# Fitting an antibody to a loop of riboflavin synthase

## The starting fit

The target was riboflavin synthase, an enzyme that makes vitamin B2. The binder was an antibody Fv with a heavy and a light chain, each numbered sequentially from its first residue.

Target sequence: MFNGLIREIAKVQSYQNNTLSLKAKYCPNLGDSIAVNGACLSVTKLYEGGFEVELSRESRTHIVIENLKDKVHIEPALRYGDRIDGHLMQGHIDFIGTLEKIQKDENGVDFYISLPKEAMKFMAEKGSIGVDGVSLTINEILKNGIRLTIIPITFKETLFKDYQVGRKINIESDLLARYIYAQLQGKNKGLSWEEVERISYLY

Starting design, heavy then light: VH: QVQLQESGPGLVKPSETLSLTCAVSGYSNGIGYLFGWIRQPPGKGLEWIGSIFIIGIPFYNPSLKSRVTISVDTSKNQFSLKLSSVTAADTAVYYCAGLDQLTTENENWGQGTLVTVSS VL: QSVLTQPPSVSAAPGQKVTISCSGSSSDLRYGHFSWYQQLPGTAPKRLIYDNSKRPSGIPDRFSGSKSGTSATLGITGLQTGDEADYYCGTSDDKMHLVFGGGTKLEIK

A model of the two together, with the target as the first chain:
């Protein structure tokens, strides 16, 4: 489980043979779960000033491999007593989005991200979403995507400041939205207003 | 003011399943609520059994994992513990507890309930 | 599996001060948040310290906590007879697993 609050921007030393070698200040242990651009990966090797993680076959089919160069976001798995300032994330990437437009203004930076059709059912205004491991709030639902407003501190402290239009992005849909969608399919389409409100208050 | 109260049978036969419920009141909404079960054998220390986020994601003590199930029923404001195949070594006071991981300051414990495993 | 080791007992006179140590066995505890608990006879544990050194509201400042690496220390000053209890440290490893120390009995003599 993860919070969607990046601990560190790590440098990529190499990506070869499904193994990602990172230089980072964070010192994990073997077998630790670390989210890399939002994808939960396991630490397989330690060395001074860095570590390696291994990508499973499943991970390789769901994440943006071409972004495993230069720099990546990392976040260690949650511990008891860690603050949850974002939202709960599994580190399971379920969609790949594309950054279509960047609009800067005095109040922040808007990202316009196109999404696959099947992803749109999990999107809600003011809902949560994981974007390359960063917990963000959806500001607007578009026909084939979403708009996100990134506040200045988040823009500065993440790789978002370096993103360019056309970047492919790891997307994790909100676990609560997936739970609600599954309940609507299983119970029939007629969840009561009280049930929807109760589930929404879990946030 | 989050309040927690354990309930369940005080006596369980060996090889059967220990089943406890924790009733939770006074919590506000928040996906970051983490609930847990901790036990204390008579005259001994605290042992963490497992925890669960209110959205149903559990964590278990590796020494107990094969026998433990923790679940949440948000419609009843309850979470539960099931511990299978009990022995006399499972005799303990069982506590439920909760933490709001948004602030991390407030941790609340139930009063505890003694469960005795005896034939 | 990570272990927290505490002395079985400590003793001190009323008005004095005492420290209780908690030593972690594994680097898995390197980034853990330490808590300290007081358990009076016949009662549930009460948390005195969270996040290594912070006090919940209502806990007097004569209770203090600190962390160094995978180890922690509880300090109690101005000892009172009501402080006679069992004291436990607790923290999390890197997998959300909670670990408690074995407990320290504080005797006021």

Structures and binding outcomes alike were computed from predicted models, not measured.

The starting antibody straddled the target loop from L78 to L88. Heavy F53 and I55 lay against target L88, while heavy L34 and L99 met target Y80. Heavy Q101 reached the backbone of target D82 through its side chain and paired backbone to backbone with target I84. On the light side, Y31 covered target R7, Y26 and R79, M96 and L98 rested on target Y80, and D94 bonded to target N29 despite sitting near the like-charged D32. Each step below changed the best design so far, called the baseline.

## CDR-H1 and CDR-H3 near I84

The first step was heavy N29I/L102T. N29 only grazed target L202 and Y203, while L102 pressed on target I84. Carrying N29I/L102T, the complex was predicted to be more stable than the baseline, and both changes were kept. I29 lightly met target I199 and L202, and the backbone of T102 bonded to target R83. Heavy I55 lost its contact with L88, and light S92 its contact with R79. A plausible inference is that greasy I29 suited I199 and L202 better than polar asparagine, though the touch was slight.

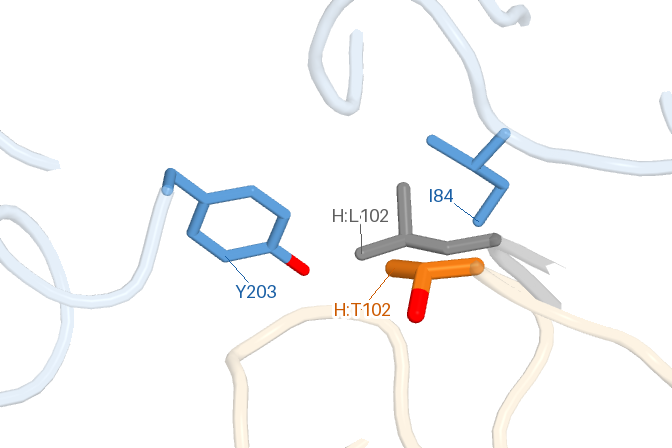
Heavy L102T beside target I84 and Y203, with the old side chain in gray, the new one in orange and the target in blue. Each close-up shows one of several predicted models, with close polar atoms joined by dashes; the text counts only contacts that most of the models share.

## CDR-L1 and CDR-L3 around Y80

The next step was light H33N/S92D. H33 lay on target G81 and D82 and bonded to D82; S92 touched Y80 and bonded to its backbone. The predicted binding call for H33N/S92D was unchanged relative to the baseline, which stayed as it was. N33 kept the bond to D82 and added one to the backbone of Y80. D92 kept its bond to Y80, while its backbone and those of light D28 and D93 now bonded to R79. Light Y31, however, lost its packing on R7 and R79, and heavy I31 its contact with Y203. The gains and losses may simply have offset each other.

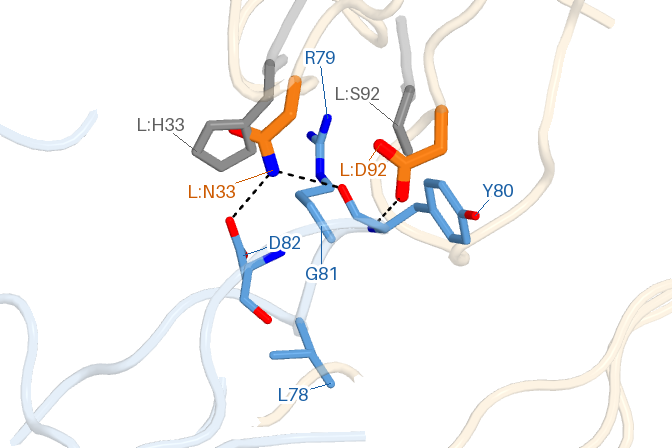
Light H33N and S92D near target L78, R79, Y80, G81 and D82.

Another step combined heavy I55E with light S27L/Y31V/S92L. I55 lay on target L175, S27 bonded to N29, Y31 covered R7, Y26 and R79 and bonded to the backbone of C27, and S92 served Y80 as before. Compared with the baseline, I55E/S27L/Y31V/S92L was predicted to reduce affinity greatly, and the changes were dropped. The model could not place this antibody reliably, so its new contacts cannot be read. One possible contributor is the charge that E55 would bring to a site where isoleucine had met greasy L175.

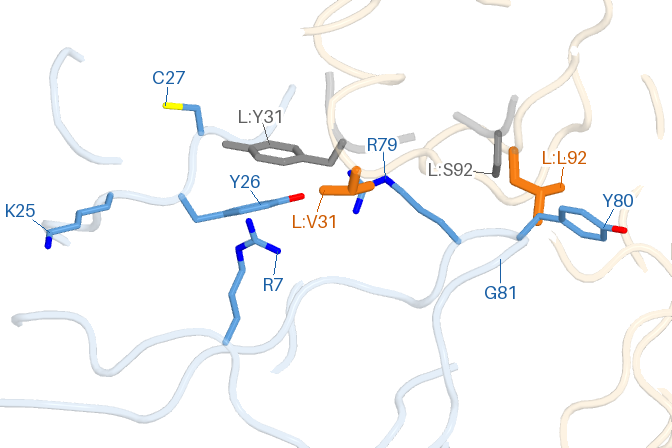
Light Y31V and S92L laid onto the earlier design's pose, near target R7, K25, Y26, C27, R79, Y80 and G81.

## CDR-H1 and CDR-H3 from G81 to I84

Heavy G32N/T104V followed. G32 merely brushed target I84, and T104 lay on G81 and R83. The prediction classed G32N/T104V as affinity-enhancing, and both changes joined the baseline. N32 now rested on I84, while V104 held the same two neighbors as threonine. Asparagine has a side chain where glycine has none, which probably explains the fuller contact with I84.

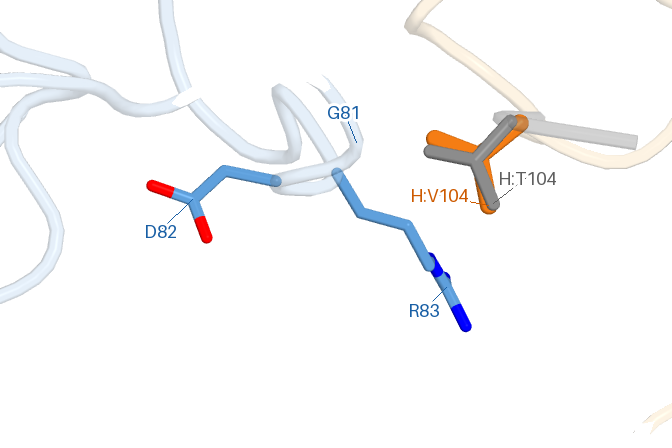
Heavy T104V against target G81, D82 and R83.

## CDR-H2 and the light chain around R79

The next step joined heavy F53Y to light D28Q/H33P/D94E. F53 lay on target L78, I84 and L88. D28 and D94 each bonded to N29, with D94 close to D32, and H33 contacted G81 and D82. The F53Y/D28Q/H33P/D94E change seemed, by prediction, to help, and all four were carried forward. E94 formed a salt bridge with R79 and a hydrogen bond with Y26, though it still sat near D32. Q28 bonded to D32, P33 lay on R79 and G81, and Y53 kept only L88. Light K95 lost its salt bridge with D32, while heavy I57 gained Q90. Glutamate is longer than aspartate with the same charge, which may have let it reach R79.

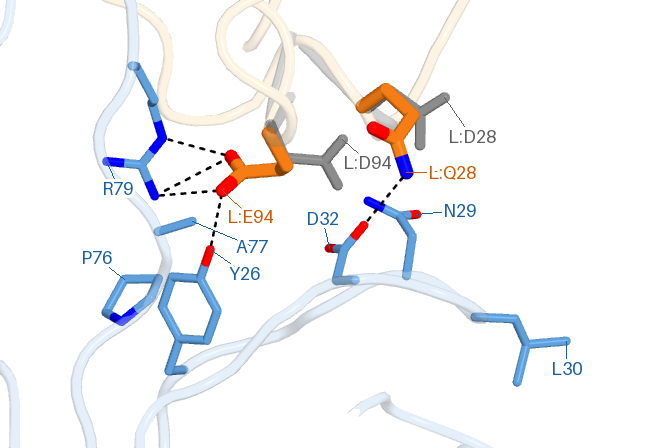
Light D94E and D28Q near target Y26, N29, L30, D32, P76, A77 and R79.

## The heavy loops along I84 and L88

Heavy N32L/T102S came next. N32 rested on target I84, and T102 skimmed R83 and I84. Carrying N32L/T102S, the complex was predicted to be far less stable than the baseline, so neither change was kept. L32 held no steady contact, S102 only skimmed I84, and heavy I57 lost Q90. Losing the contact at I84 may have contributed, but these small differences do not explain so large a drop.

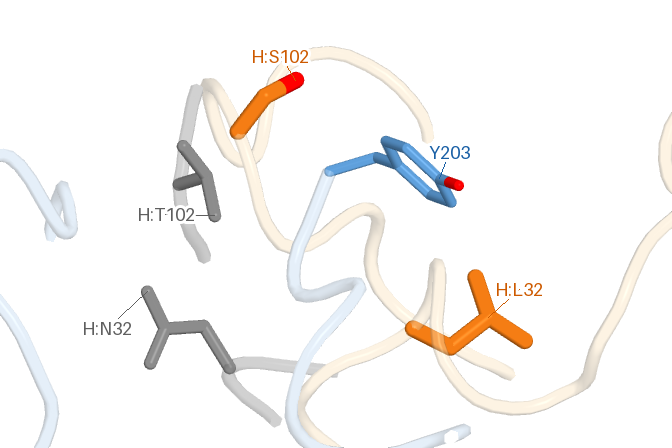
Heavy N32L and T102S, with the old binder laid onto the new pose, near target Y203.

A further step was heavy N32H/Y53M/L99I/V104L. N32 met target I84, Y53 met L88, L99 met Y80, and V104 lay on D82 and R83. The predicted binding call for N32H/Y53M/L99I/V104L was strongly weakened relative to the baseline, which was retained. H32 added L88, M53 added M1 and L104 added G81, but I99 only grazed Y80. Heavy Q101 also lost its side-chain bond to the backbone of D82. That lost polar contact may have outweighed the extra packing, though the four changes cannot be separated.

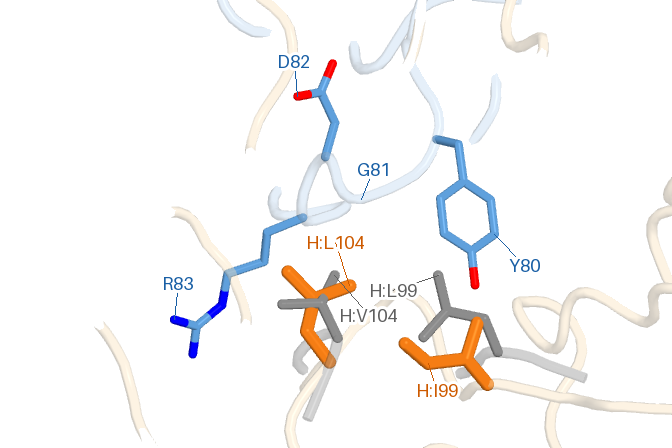
Heavy V104L and L99I near target Y80, G81, D82 and R83.

Heavy N32T/I57T/T103D was then tried with light M96L. N32 lay on target I84, I57 on M1 and Q90, and M96 on L78, R79 and Y80; T103 had no steady contact. Compared with the baseline, N32T/I57T/T103D/M96L was predicted to reduce affinity greatly, and it was set aside. T32 still met I84, but T57 lost both partners and L96 lost L78. D103 remained without contact. Light Q28 and E94 also lost their bonds to D32 and Y26. Threonine is smaller and more polar than isoleucine, which may be why position 57 let go of M1.

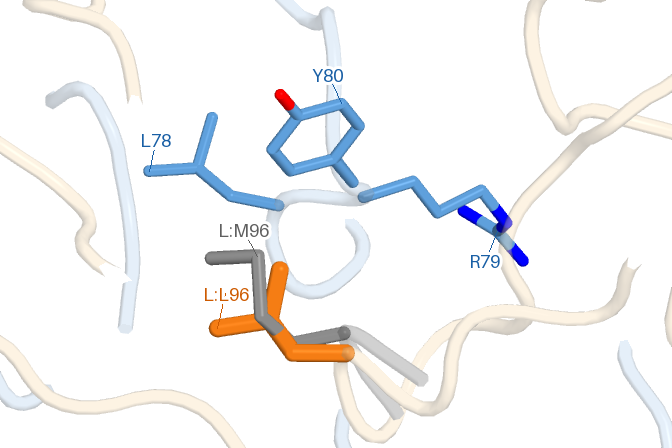
Light M96L against target L78, R79 and Y80.

## The charged corner at R79 and D32

This step paired heavy L99I with light S27I/E94T/L98I. L99 and L98 both lay on target Y80, S27 bonded to N29 through side chain and backbone, and E94 held R79 and Y26. The prediction classed L99I/S27I/E94T/L98I as affinity-reducing, and the baseline stood. I99 and I98 still met Y80, but I27 just touched N29. T94 gained a bond to D32 and lost those to R79 and Y26. Uncharged threonine cannot form a salt bridge with R79, a likely part of the loss.

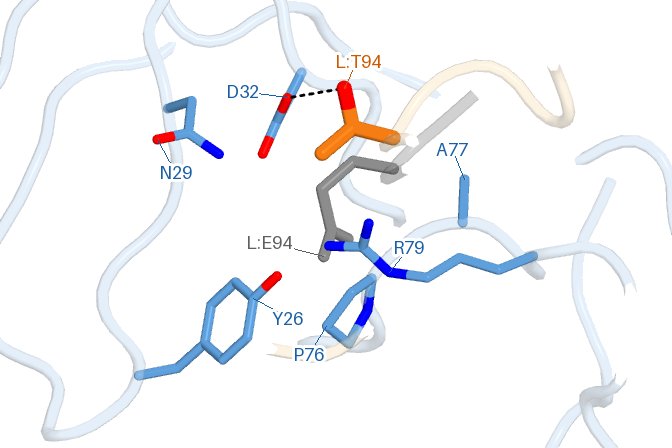
Light E94T near target Y26, N29, D32, P76, A77 and R79.

## The helical patch at L176

Next came heavy I31D/T102I. I31 lay on target L176, and T102 skimmed R83 and I84. The I31D/T102I change seemed, by prediction, to hurt, and was not kept. D31 only grazed L88 and L176, I102 touched what threonine had, and light K95 regained its salt bridge with D32. A charged aspartate probably suits greasy L176 poorly.

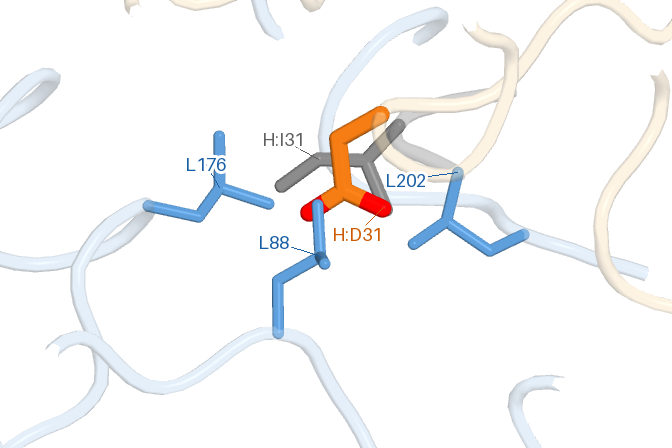
Heavy I31D near target L88, L176 and L202.

## CDR-H3 and CDR-L3 against Y80 and D82

Heavy Q101F was combined with light L98Y. Q101 bonded through its side chain to the backbone of target D82, paired with the backbone of I84 and lay on I84; L98 lay on Y80. Carrying Q101F/L98Y, the complex was predicted to be less stable than the baseline, which remained. F101 gained Y80 and kept both I84 contacts, but the bond to D82 was gone. Y98 still met Y80. Phenylalanine's side chain cannot hydrogen-bond as glutamine's does, so the lost bond may have cost more than the added packing gave.

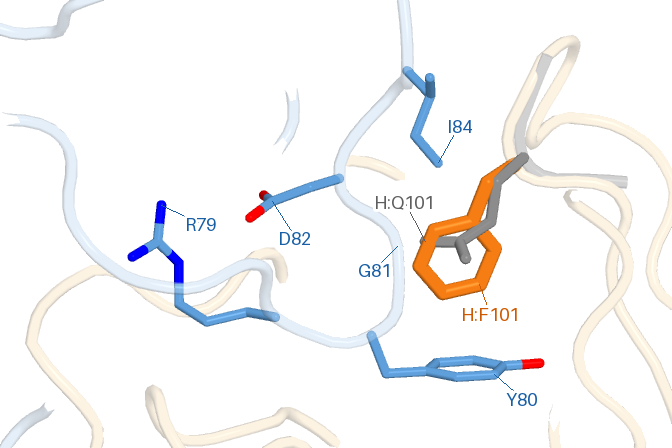
Heavy Q101F near target R79, Y80, G81, D82 and I84.

The same region saw heavy L99D/Q101A with light S92G/L98P. L99 and L98 lay on target Y80, Q101 held D82 and I84, and S92 contacted R79 and Y80 and bonded to the latter's backbone. The predicted binding call for L99D/Q101A/S92G/L98P was weakened relative to the baseline, and nothing was carried forward. D99 and G92 only skimmed Y80, A101 kept I84 but not D82, and P98 still met Y80. Light S27 lost its bonds to N29. Alanine and glycine have no polar side chain, consistent with the bonds lost at 101 and 92.

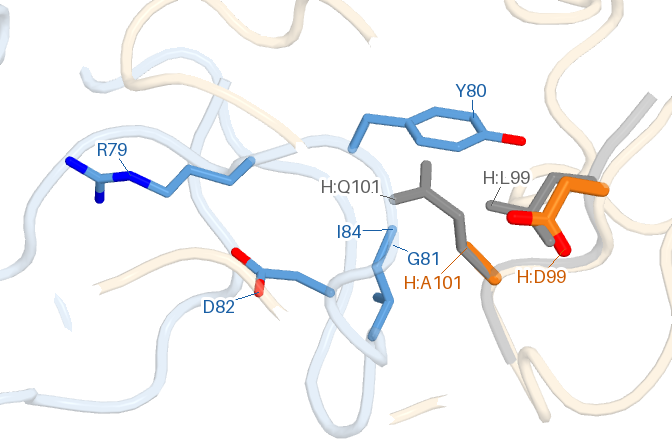
Heavy Q101A and L99D near target R79, Y80, G81, D82 and I84.

## From CDR-L1 to the heavy loops

Heavy I55L/Q101N/T103I was joined by light Y31F. I55 lay on target L175 and Y179, Q101 held D82 and I84, T103 had no steady contact, and Y31 covered R7, Y26 and R79 and bonded to the backbone of C27. Compared with the baseline, I55L/Q101N/T103I/Y31F was predicted to reduce affinity greatly, and it was not adopted. L55 even added L176, N101 kept every contact of glutamine, and I103 still touched nothing. F31 lost R7 and the bond to C27. Phenylalanine lacks tyrosine's hydroxyl, which fits that lost bond, but the contacts do not account for the full size of the drop.

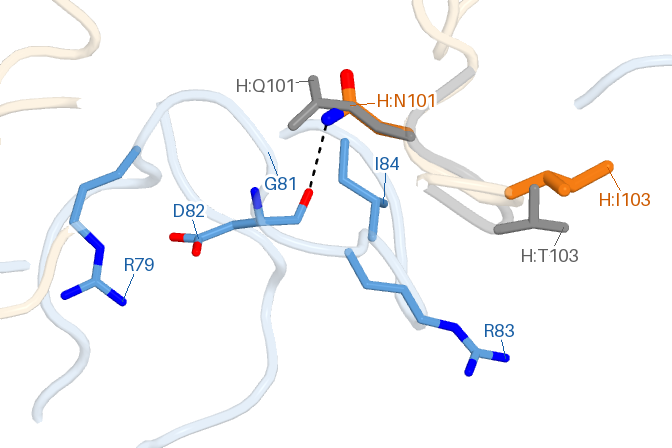
Heavy Q101N and T103I near target R79, G81, D82, R83 and I84.

Heavy S28L/Y53P/T102S was tried with light R30E. S28 had no steady contact, Y53 lay on target L88, T102 skimmed R83 and I84, and R30 bonded to the backbone of C27. The prediction classed S28L/Y53P/T102S/R30E as strongly affinity-reducing, and the baseline was unchanged. P53 moved from L88 to M1, E30 lost its contact, and L28 and S102 behaved like their predecessors. Heavy I57 lost M1 and Q90, and I31 lost L176. Replacing a positive side chain with a negative one may have contributed at position 30.

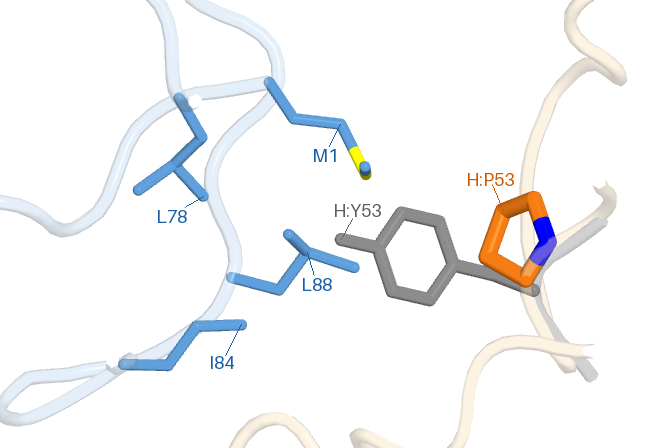
Heavy Y53P near target M1, L78, I84 and L88.

## The best design

The overall best carried heavy N29I/G32N/F53Y/L102T/T104V and light D28Q/H33P/D94E. It was predicted to bind far better than the starting antibody.

Final design, heavy then light: VH: QVQLQESGPGLVKPSETLSLTCAVSGYSIGINYLFGWIRQPPGKGLEWIGSIYIIGIPFYNPSLKSRVTISVDTSKNQFSLKLSSVTAADTAVYYCAGLDQTTVENENWGQGTLVTVSS VL: QSVLTQPPSVSAAPGQKVTISCSGSSSQLRYGPFSWYQQLPGTAPKRLIYDNSKRPSGIPDRFSGSKSGTSATLGITGLQTGDEADYYCGTSDEKMHLVFGGGTKLEIK

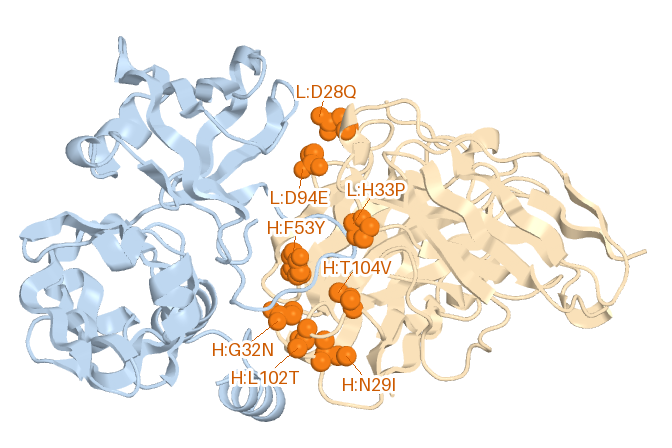
The whole final complex, with the target in pale blue, the binder in pale orange and the side chains that differ from the start as orange spheres.

## What this target wants from a binder

Every step joined several changes, so these lessons are leanings, not proofs. For the heavy chain, the predictions favor greasy side chains at 31, 55 and 57, facing L176, L175 and M1, and leucine at 99 against Y80. They favor tyrosine at 53, asparagine at 32 and valine at 104. Glutamine at 101 is the safest choice: phenylalanine and alanine lost its bond to D82, and asparagine kept the bond yet came in a much weaker design. Threonine at 102 also fared best, for reasons the contacts leave unclear.

For the light chain, they favor tyrosine at 31, arginine at 30, methionine at 96 and leucine at 98. Small polar serine suits 27 and 92, although aspartate at 92 came in a step that changed nothing overall. Glutamate at 94, long enough to reach R79, is favored over aspartate or threonine.

The predictions advise against charge at heavy 31 and 55, against giving up polar contacts with N29, D82 and the backbone of Y80, and against assuming that extra packing will repay such losses.